Interviewer: The target is a DUF2513 domain-containing protein from Clostridia, possibly just one domain of it. Its sequence is: MNVNEKIISTKTELLETIKQGVNILDYIKDERDIDFVTNAIVIEKNDEDSYYEETAEIVFKSILYYVLFTDGETKTLNRCKEIAKYGINGIDGINKIRDLVANEERANILFKPVEIASEATAKAVFEKLNERLSKI

The starting design is a 74-residue minibinder: MKKKDKDISEKAEEAYKEFKKALTKLLEKMKELYKEYSESGKDNPDILKQFIKVVKKIADLIWDYKEKMKKLLD

Structure prediction before any mutation:
């Protein structure tokens, strides 16, 4: 991922760039940058959590696609965090996210795994996602 | 209709047909996995992982199609 002529290629470098107040969404150029950002923020080395973590990653990717490619949206990480927080309010909050992401084709399809999951699984997924987003 | 516009129109139609064929195949797979997941009581992590792989492929396919169309119109 290229940020002001600097190649950011590790989680540590990305998190430091975010801490410096850089809006990293401005520097997303392609699908590889999206995959880098979502993996770096959501995935931690933890054998026991991979089930919810993988679903949390794809939910964040859905939100990121929505924010990046929807006209009129605020293209910031803070907006992504705000949207993700709706999911801790149960099914009504999850449905609010679904209604937002339905407006972007790729965001819509990427939201399907959490949409079809059981209520208990969806709750755990959003708890995981929001825990990871609280660190940035 | 100019010759260049006709060539672009034909390339766009071919790109759409290839996209639609690939998309239909993946949507059918997604539907099968959803049925399998539902029948397992929505508690089988391996089926959910397979479902995730298919939706990622669909998102990639849509990205690639949009990039191809953008390049064609440039």
């Amino acid at each position: 991922m290229n940020v002001n002529e600097k190649i950011i290629s590790t989680k540590t470098e990305l998190l430091e760039t975010i801490k410096q107040g850089v809006n990293i969404l401005d520097y997303i150029k392609d699908e590889r940058d999206i995959d880098f950002v979502t993996n770096a923020i959501v995935i931690e080395k933890n054998d026991e959590d991979s089930y919810y973590e993988e679903t949390a990653e794809i939910v964040f990717k859905s939100i990121l696609y929505y924010v990046l490619f929807t006209d009129g949206e605020t293209k910031t990480l803070n907006r992504c965090k705000e949207i993700a927080k709706y999911g801790i309010n149960g099914i009504d909050g999850i449905n609010k996210i679904r209604d937002l992401v339905a407006n972007e084709e790729r965001a819509n399809i990427l939201f399907k795994p959490v949409e079809i999951a059981s209520e208990a699984t969806a709750k755990a997924v959003f708890e995981k996602l929001n825990e990871r987003l609280s660190k940035i | 209709m100019k010759k260049k516009d006709k060539d672009i129109s034909e390339k766009a139609e071919e790109a759409y047909k290839e996209f639609k064929k690939a998309l239909t195949k993946l949507l059918e797979k997604m539907k099968e996995l959803y049925k399998e997941y539902s029948e397992s009581g929505k508690d089988n992590p391996d089926i959910l992982k397979q479902f995730i792989k298919v939706v990622k492929k669909i998102a990639d396919l849509i990205w690639d199609y949009k990039e191809k169309m953008k390049k064609l119109l440039d």

Where does it sit?

Designer: On a mostly helical surface. The binder's second helix runs from target Y51, past I109 and P113, to a pocket around I34, Y65 and F69, while its first helix reaches target I116. Every structure and outcome here is a computed prediction, with no laboratory measurement behind it.

Interviewer: How does binding shift, if at all, with M to I at position 30, Y to M at 37 and V to M at 55?

Designer: It is predicted to shift downward. Binder position 30 loses target I109 and position 37 loses target A117, although M55 adds target K112. No single substitution can be blamed.

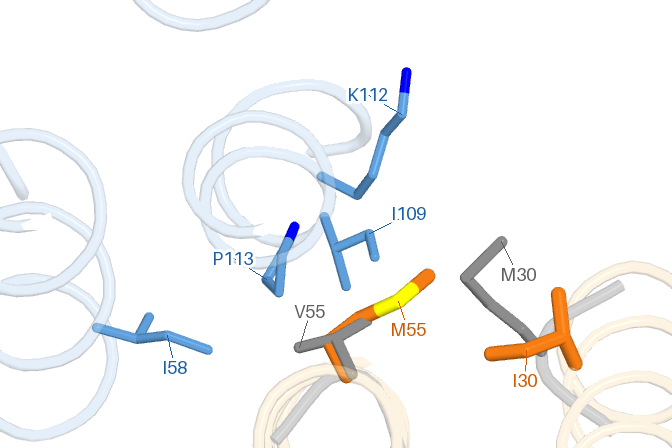
V to M at 55 and M to I at 30 near target I109, K112 and P113, with old side chains gray, new ones orange and target residues blue. These views use one predicted model apiece and draw its polar contacts as dashes; the text goes by what most predictions agree on, which may be fewer bonds.

Interviewer: Would E to A at position 14, S to M at 38 and I to M at 52 be a step backward?

Designer: Yes, predicted binding worsens. Binder M52 adds target E54 and I58, and the other two positions have no lasting contact before or after. Binder K42 loses its hydrogen bond to the target I116 backbone, but the cause is unclear.

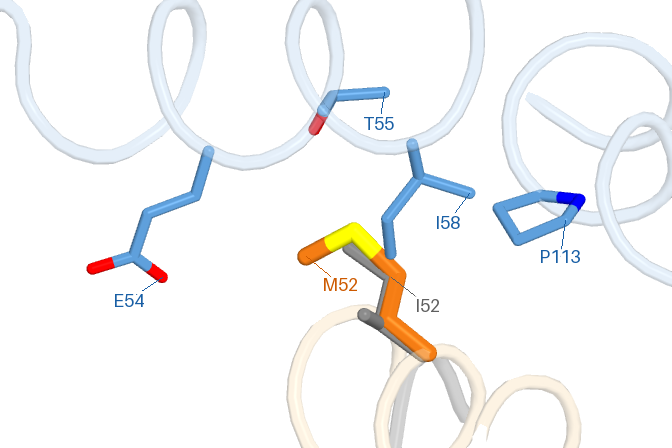
I to M at 52, with target E54, T55, I58 and P113.

Interviewer: Does F to Y at position 51 retain, exceed or fall short of the incumbent's binding?

Designer: It is predicted to retain it. Either ring lies against target K112, P113 and I116, so the hydroxyl seems to add little. The starting design stays.

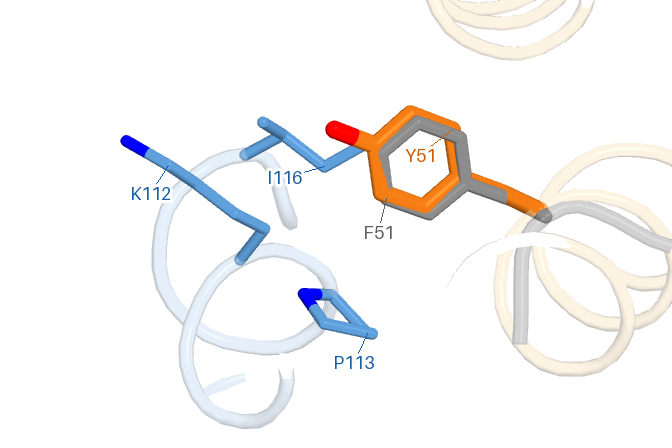
F to Y at 51, with target K112, P113 and I116.

Interviewer: Which way does binding move with W to Y at position 63?

Designer: Sharply downward in the prediction, with no reliable placement of the binder. The tryptophan spans target D30, E31, I34, Y65 and F69. Tyrosine's smaller, more polar ring probably cannot fill that pocket.

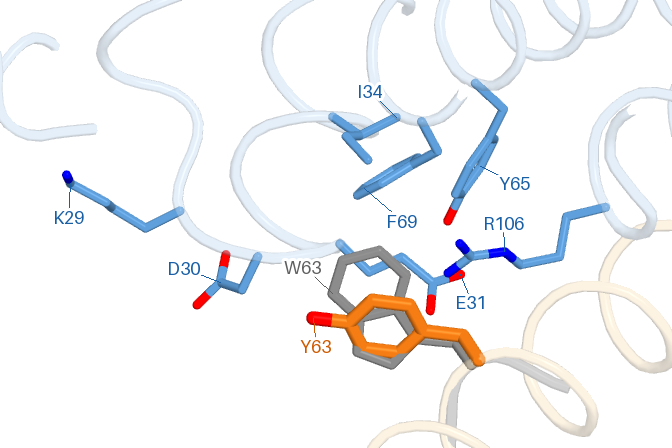
W to Y at 63, with target D30, E31, I34, Y65 and F69.

Interviewer: Is M to I at position 30, with L to A at 48 and I to E at 58, a setback?

Designer: Yes, a large predicted one, and the binding mode becomes uncertain. Binder L48 normally touches target Y51 and P113, while binder M30 and I58 meet target I109. Removing bulk and putting a charge against a hydrophobic patch could both hurt.

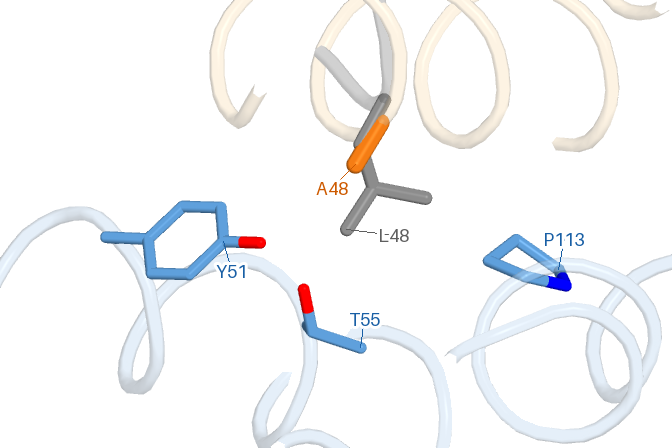
L to A at 48, laid onto the earlier design's pose, with target Y51, T55 and P113.

Interviewer: How does P to R at position 45 measure up to the incumbent?

Designer: Its predicted binding falls short. Arginine still touches target Y51, but binder L48 loses target P113 and binder I52 loses target T55. Proline may help seat this end of the helix.

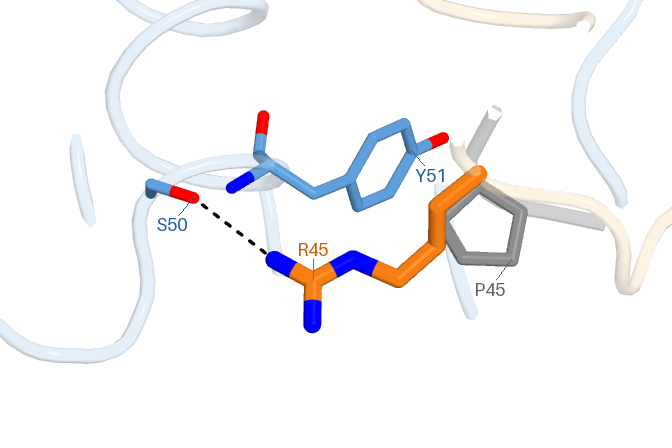
P to R at 45, with target S50 and Y51.

Interviewer: Does binding shift with K to I at position 49, A to F at 59 and K to Q at 66?

Designer: It is predicted to drop steeply, leaving no trustworthy complex. Binder K49 only grazes the target, but A59 sits against target L110, where phenylalanine may not fit. Glutamine also cannot keep binder K66's salt bridge to target E105. Their effects cannot be separated.

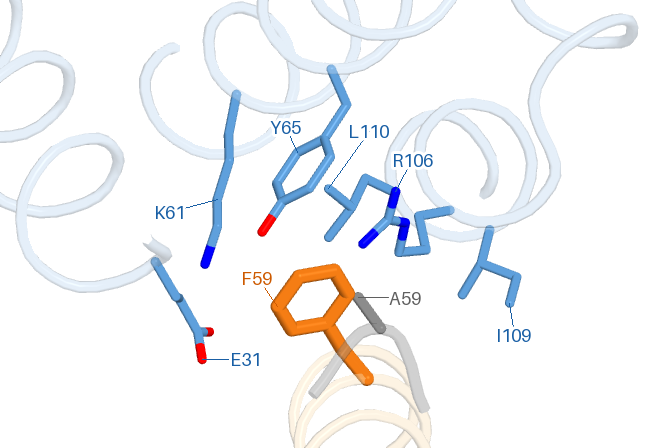
A to F at 59, with target Y65, R106, I109 and L110.

Interviewer: Would Y to L at position 37 be a step backward?

Designer: Yes, computed binding weakens. Leucine keeps target I116 but loses A117, and binder K42 loses its backbone hydrogen bond. New hydrogen bonds from binder D43 and K49 apparently don't compensate. An aromatic ring may support this corner better.

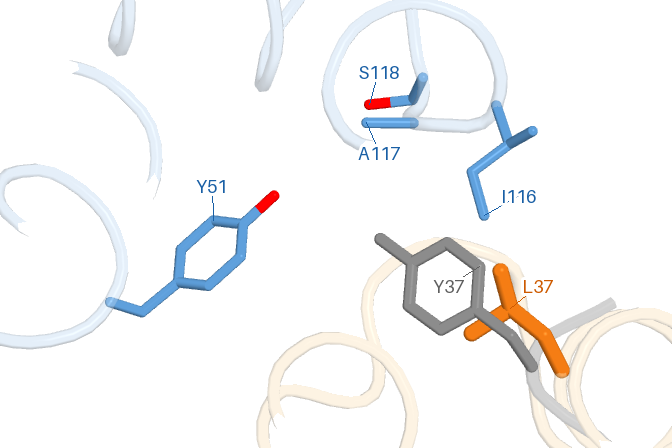
Y to L at 37, with target I116, A117 and S118.

Interviewer: Does L to H at position 48 match, exceed or fall short of the incumbent?

Designer: It exceeds it in predicted binding and becomes the incumbent. Histidine keeps leucine's contacts with target Y51 and P113, adds I116, and hydrogen bonds to Y51 and the P113 backbone. A ring that both packs and pairs with polar groups seems to suit this spot.

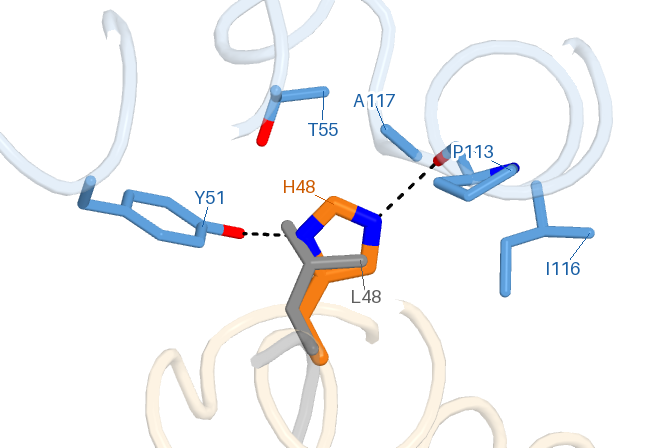
L to H at 48, with target Y51, P113 and I116.

Interviewer: What shift comes with I to Q at position 58?

Designer: A downward one, by prediction. Glutamine still touches target I109, but is a polar partner for a hydrocarbon side chain. Binder W63 also loses target I34 and F69, suggesting the helix sits differently.

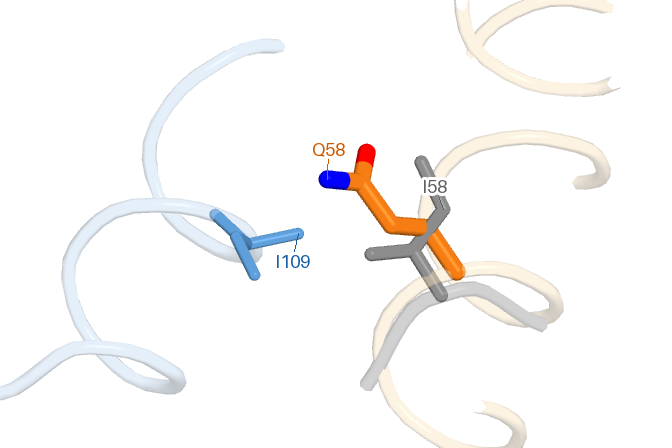
I to Q at 58, with target I109.

Interviewer: Is I to M at position 52, on its own, a step backward?

Designer: No, a predicted step forward, and it is carried on. Methionine keeps target T55 and P113 and trades E54 for Y51 and I58, plausibly because its flexible chain reaches more nonpolar surface. The earlier candidate containing it had two other substitutions and lacked H48, and either difference might matter.

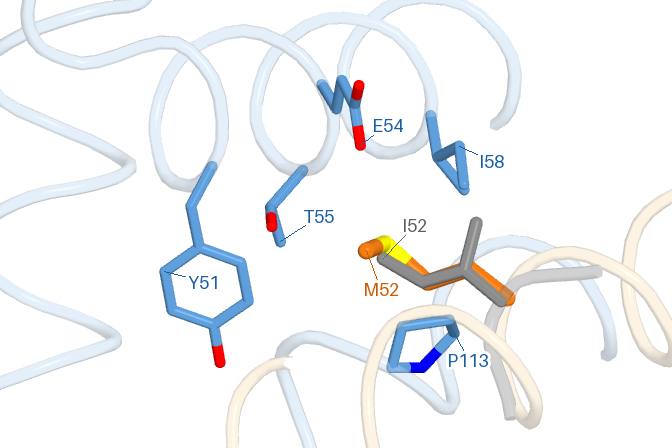
I to M at 52, with target Y51, T55, I58 and P113.

Interviewer: Where does Y to F at position 37, with K to R at 42 and P to N at 45, stand against the incumbent?

Designer: It falls short in predicted binding. Binder F37 and N45 keep their partners, target I116 and Y51. Binder R42 keeps the backbone hydrogen bond but loses lysine's packing against target I116 and S118, which may contribute.

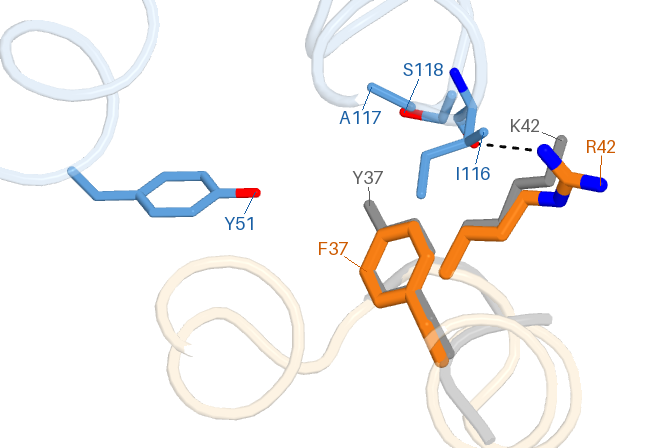
K to R at 42 and Y to F at 37, with target I116, A117 and S118.

Interviewer: Does binding move with K to R at position 49?

Designer: It isn't predicted to, so the incumbent stays. Arginine keeps target Y51 and adds a hydrogen bond to S50 and a salt bridge to E54. Competition from water may cancel their benefit.

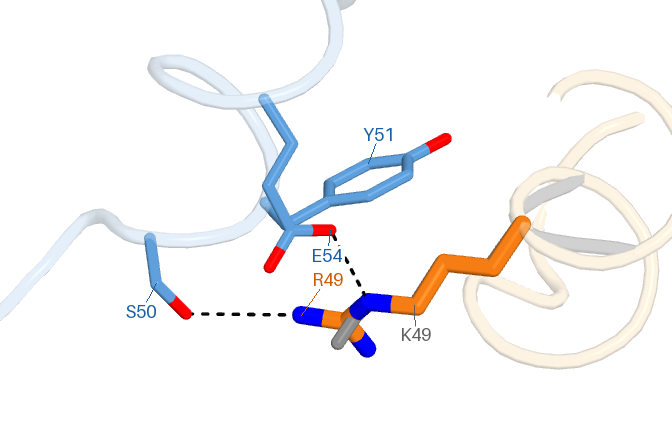
K to R at 49, with target S50, Y51 and E54.

Interviewer: Would K to E at position 42, P to L at 45 and K to F at 49 lose ground?

Designer: Yes, a great deal in the prediction, which finds no dependable pose. Glutamate cannot donate lysine's side-chain hydrogen bond to a backbone carbonyl such as target I116's. The other substitutions both alter contacts with target Y51, so blame is uncertain.

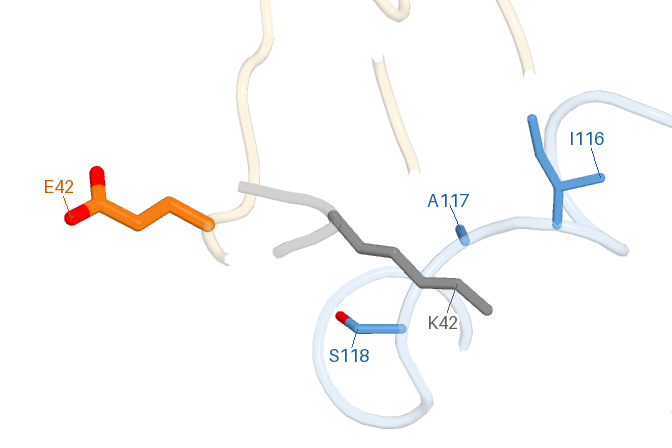
K to E at 42, laid onto the earlier design's pose, with target I116, A117 and S118.

Interviewer: Do K to Q at position 42, H to Q at 48 and K to Q at 66 together retain, exceed or fall short of the incumbent's binding?

Designer: They are predicted to fall far short. Binder Q42 leaves the target, Q48 loses the hydrogen bonds to target Y51 and P113, and Q66 loses the salt bridge to target E105. New hydrogen bonds to target I116, R106 and S118 seem poor replacements.

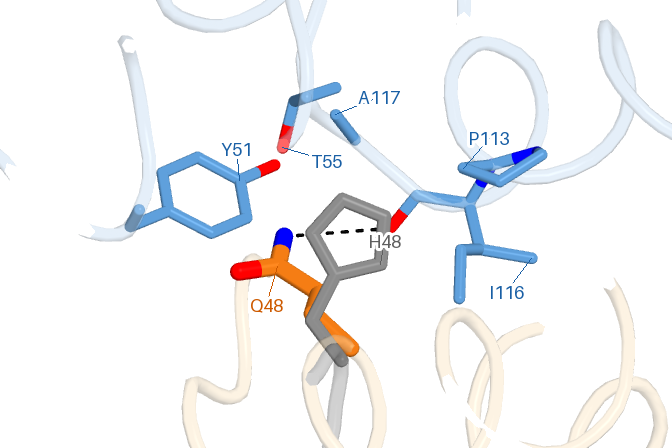
H to Q at 48, with target Y51, P113 and I116.

Interviewer: How does binding shift with M to S at position 1, K to R at 49 and V to A at 55?

Designer: Upward, by prediction, and all three are kept. Binder position 1 makes no lasting contact, and R49 repeats interactions that made no difference alone. Binder A55 keeps target I109 and P113 but loses L110. A smaller side chain might let the helix settle closer, though nothing isolates it.

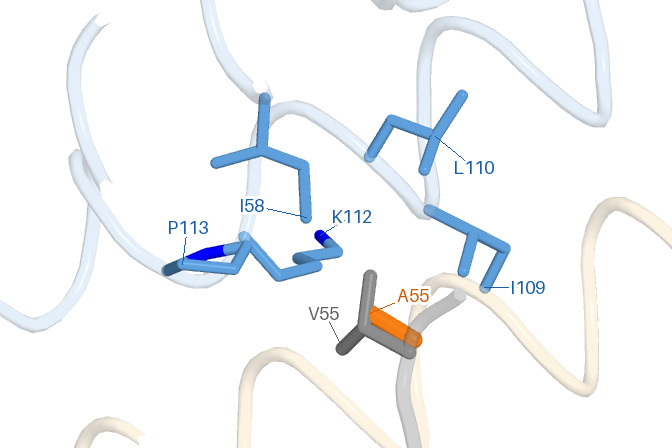
V to A at 55, with target I109, L110 and P113.

Interviewer: Would Y to F at position 37, alone, be a step backward?

Designer: No, predicted binding stands still, and tyrosine stays. Both rings touch target I116. Given leucine's earlier result, the ring seems to matter more than the hydroxyl.

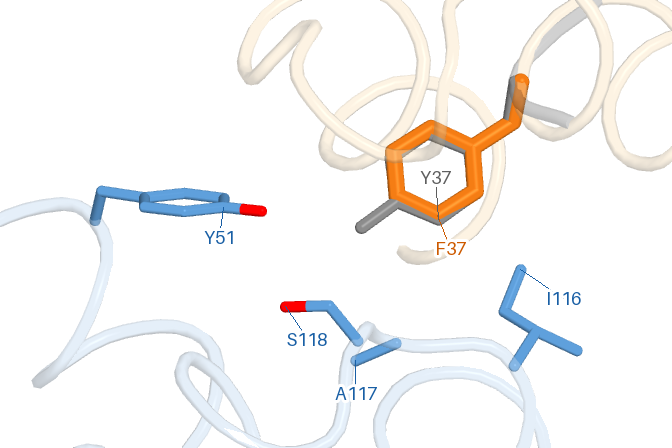
Y to F at 37, with target I116, A117 and S118.

Interviewer: Which design is best overall?

Designer: The incumbent, carrying S1, H48, R49, M52 and A55. Its interface is confidently modelled, and its predicted binding is far better than the start's: SKKKDKDISEKAEEAYKEFKKALTKLLEKMKELYKEYSESGKDNPDIHRQFMKVAKKIADLIWDYKEKMKKLLD

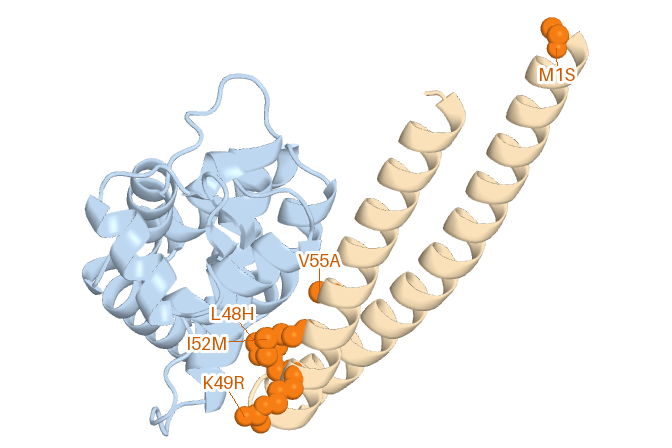
The final complex, with the target pale blue, the binder pale orange and side chains that differ from the start as orange spheres.

Interviewer: What does this target want from a binder?

Designer: The predictions favor tryptophan at binder position 63 for the target's I34, Y65 and F69 pocket, histidine at 48 to hydrogen bond with target Y51 and P113, and methionine alongside it at 52. They favor a hydrophobic residue at 58 against target I109, aromatic rings at 37 and 51 against target I116, and proline at 45.

More tentatively, since these changed only in groups, they favor small residues at binder positions 55 and 59, lysine at 42 for the target I116 backbone, and lysine at 66 for target E105. They argue against shrinking the ring at 63, putting a polar residue at 58, or assuming that an extra hydrogen bond or salt bridge will help.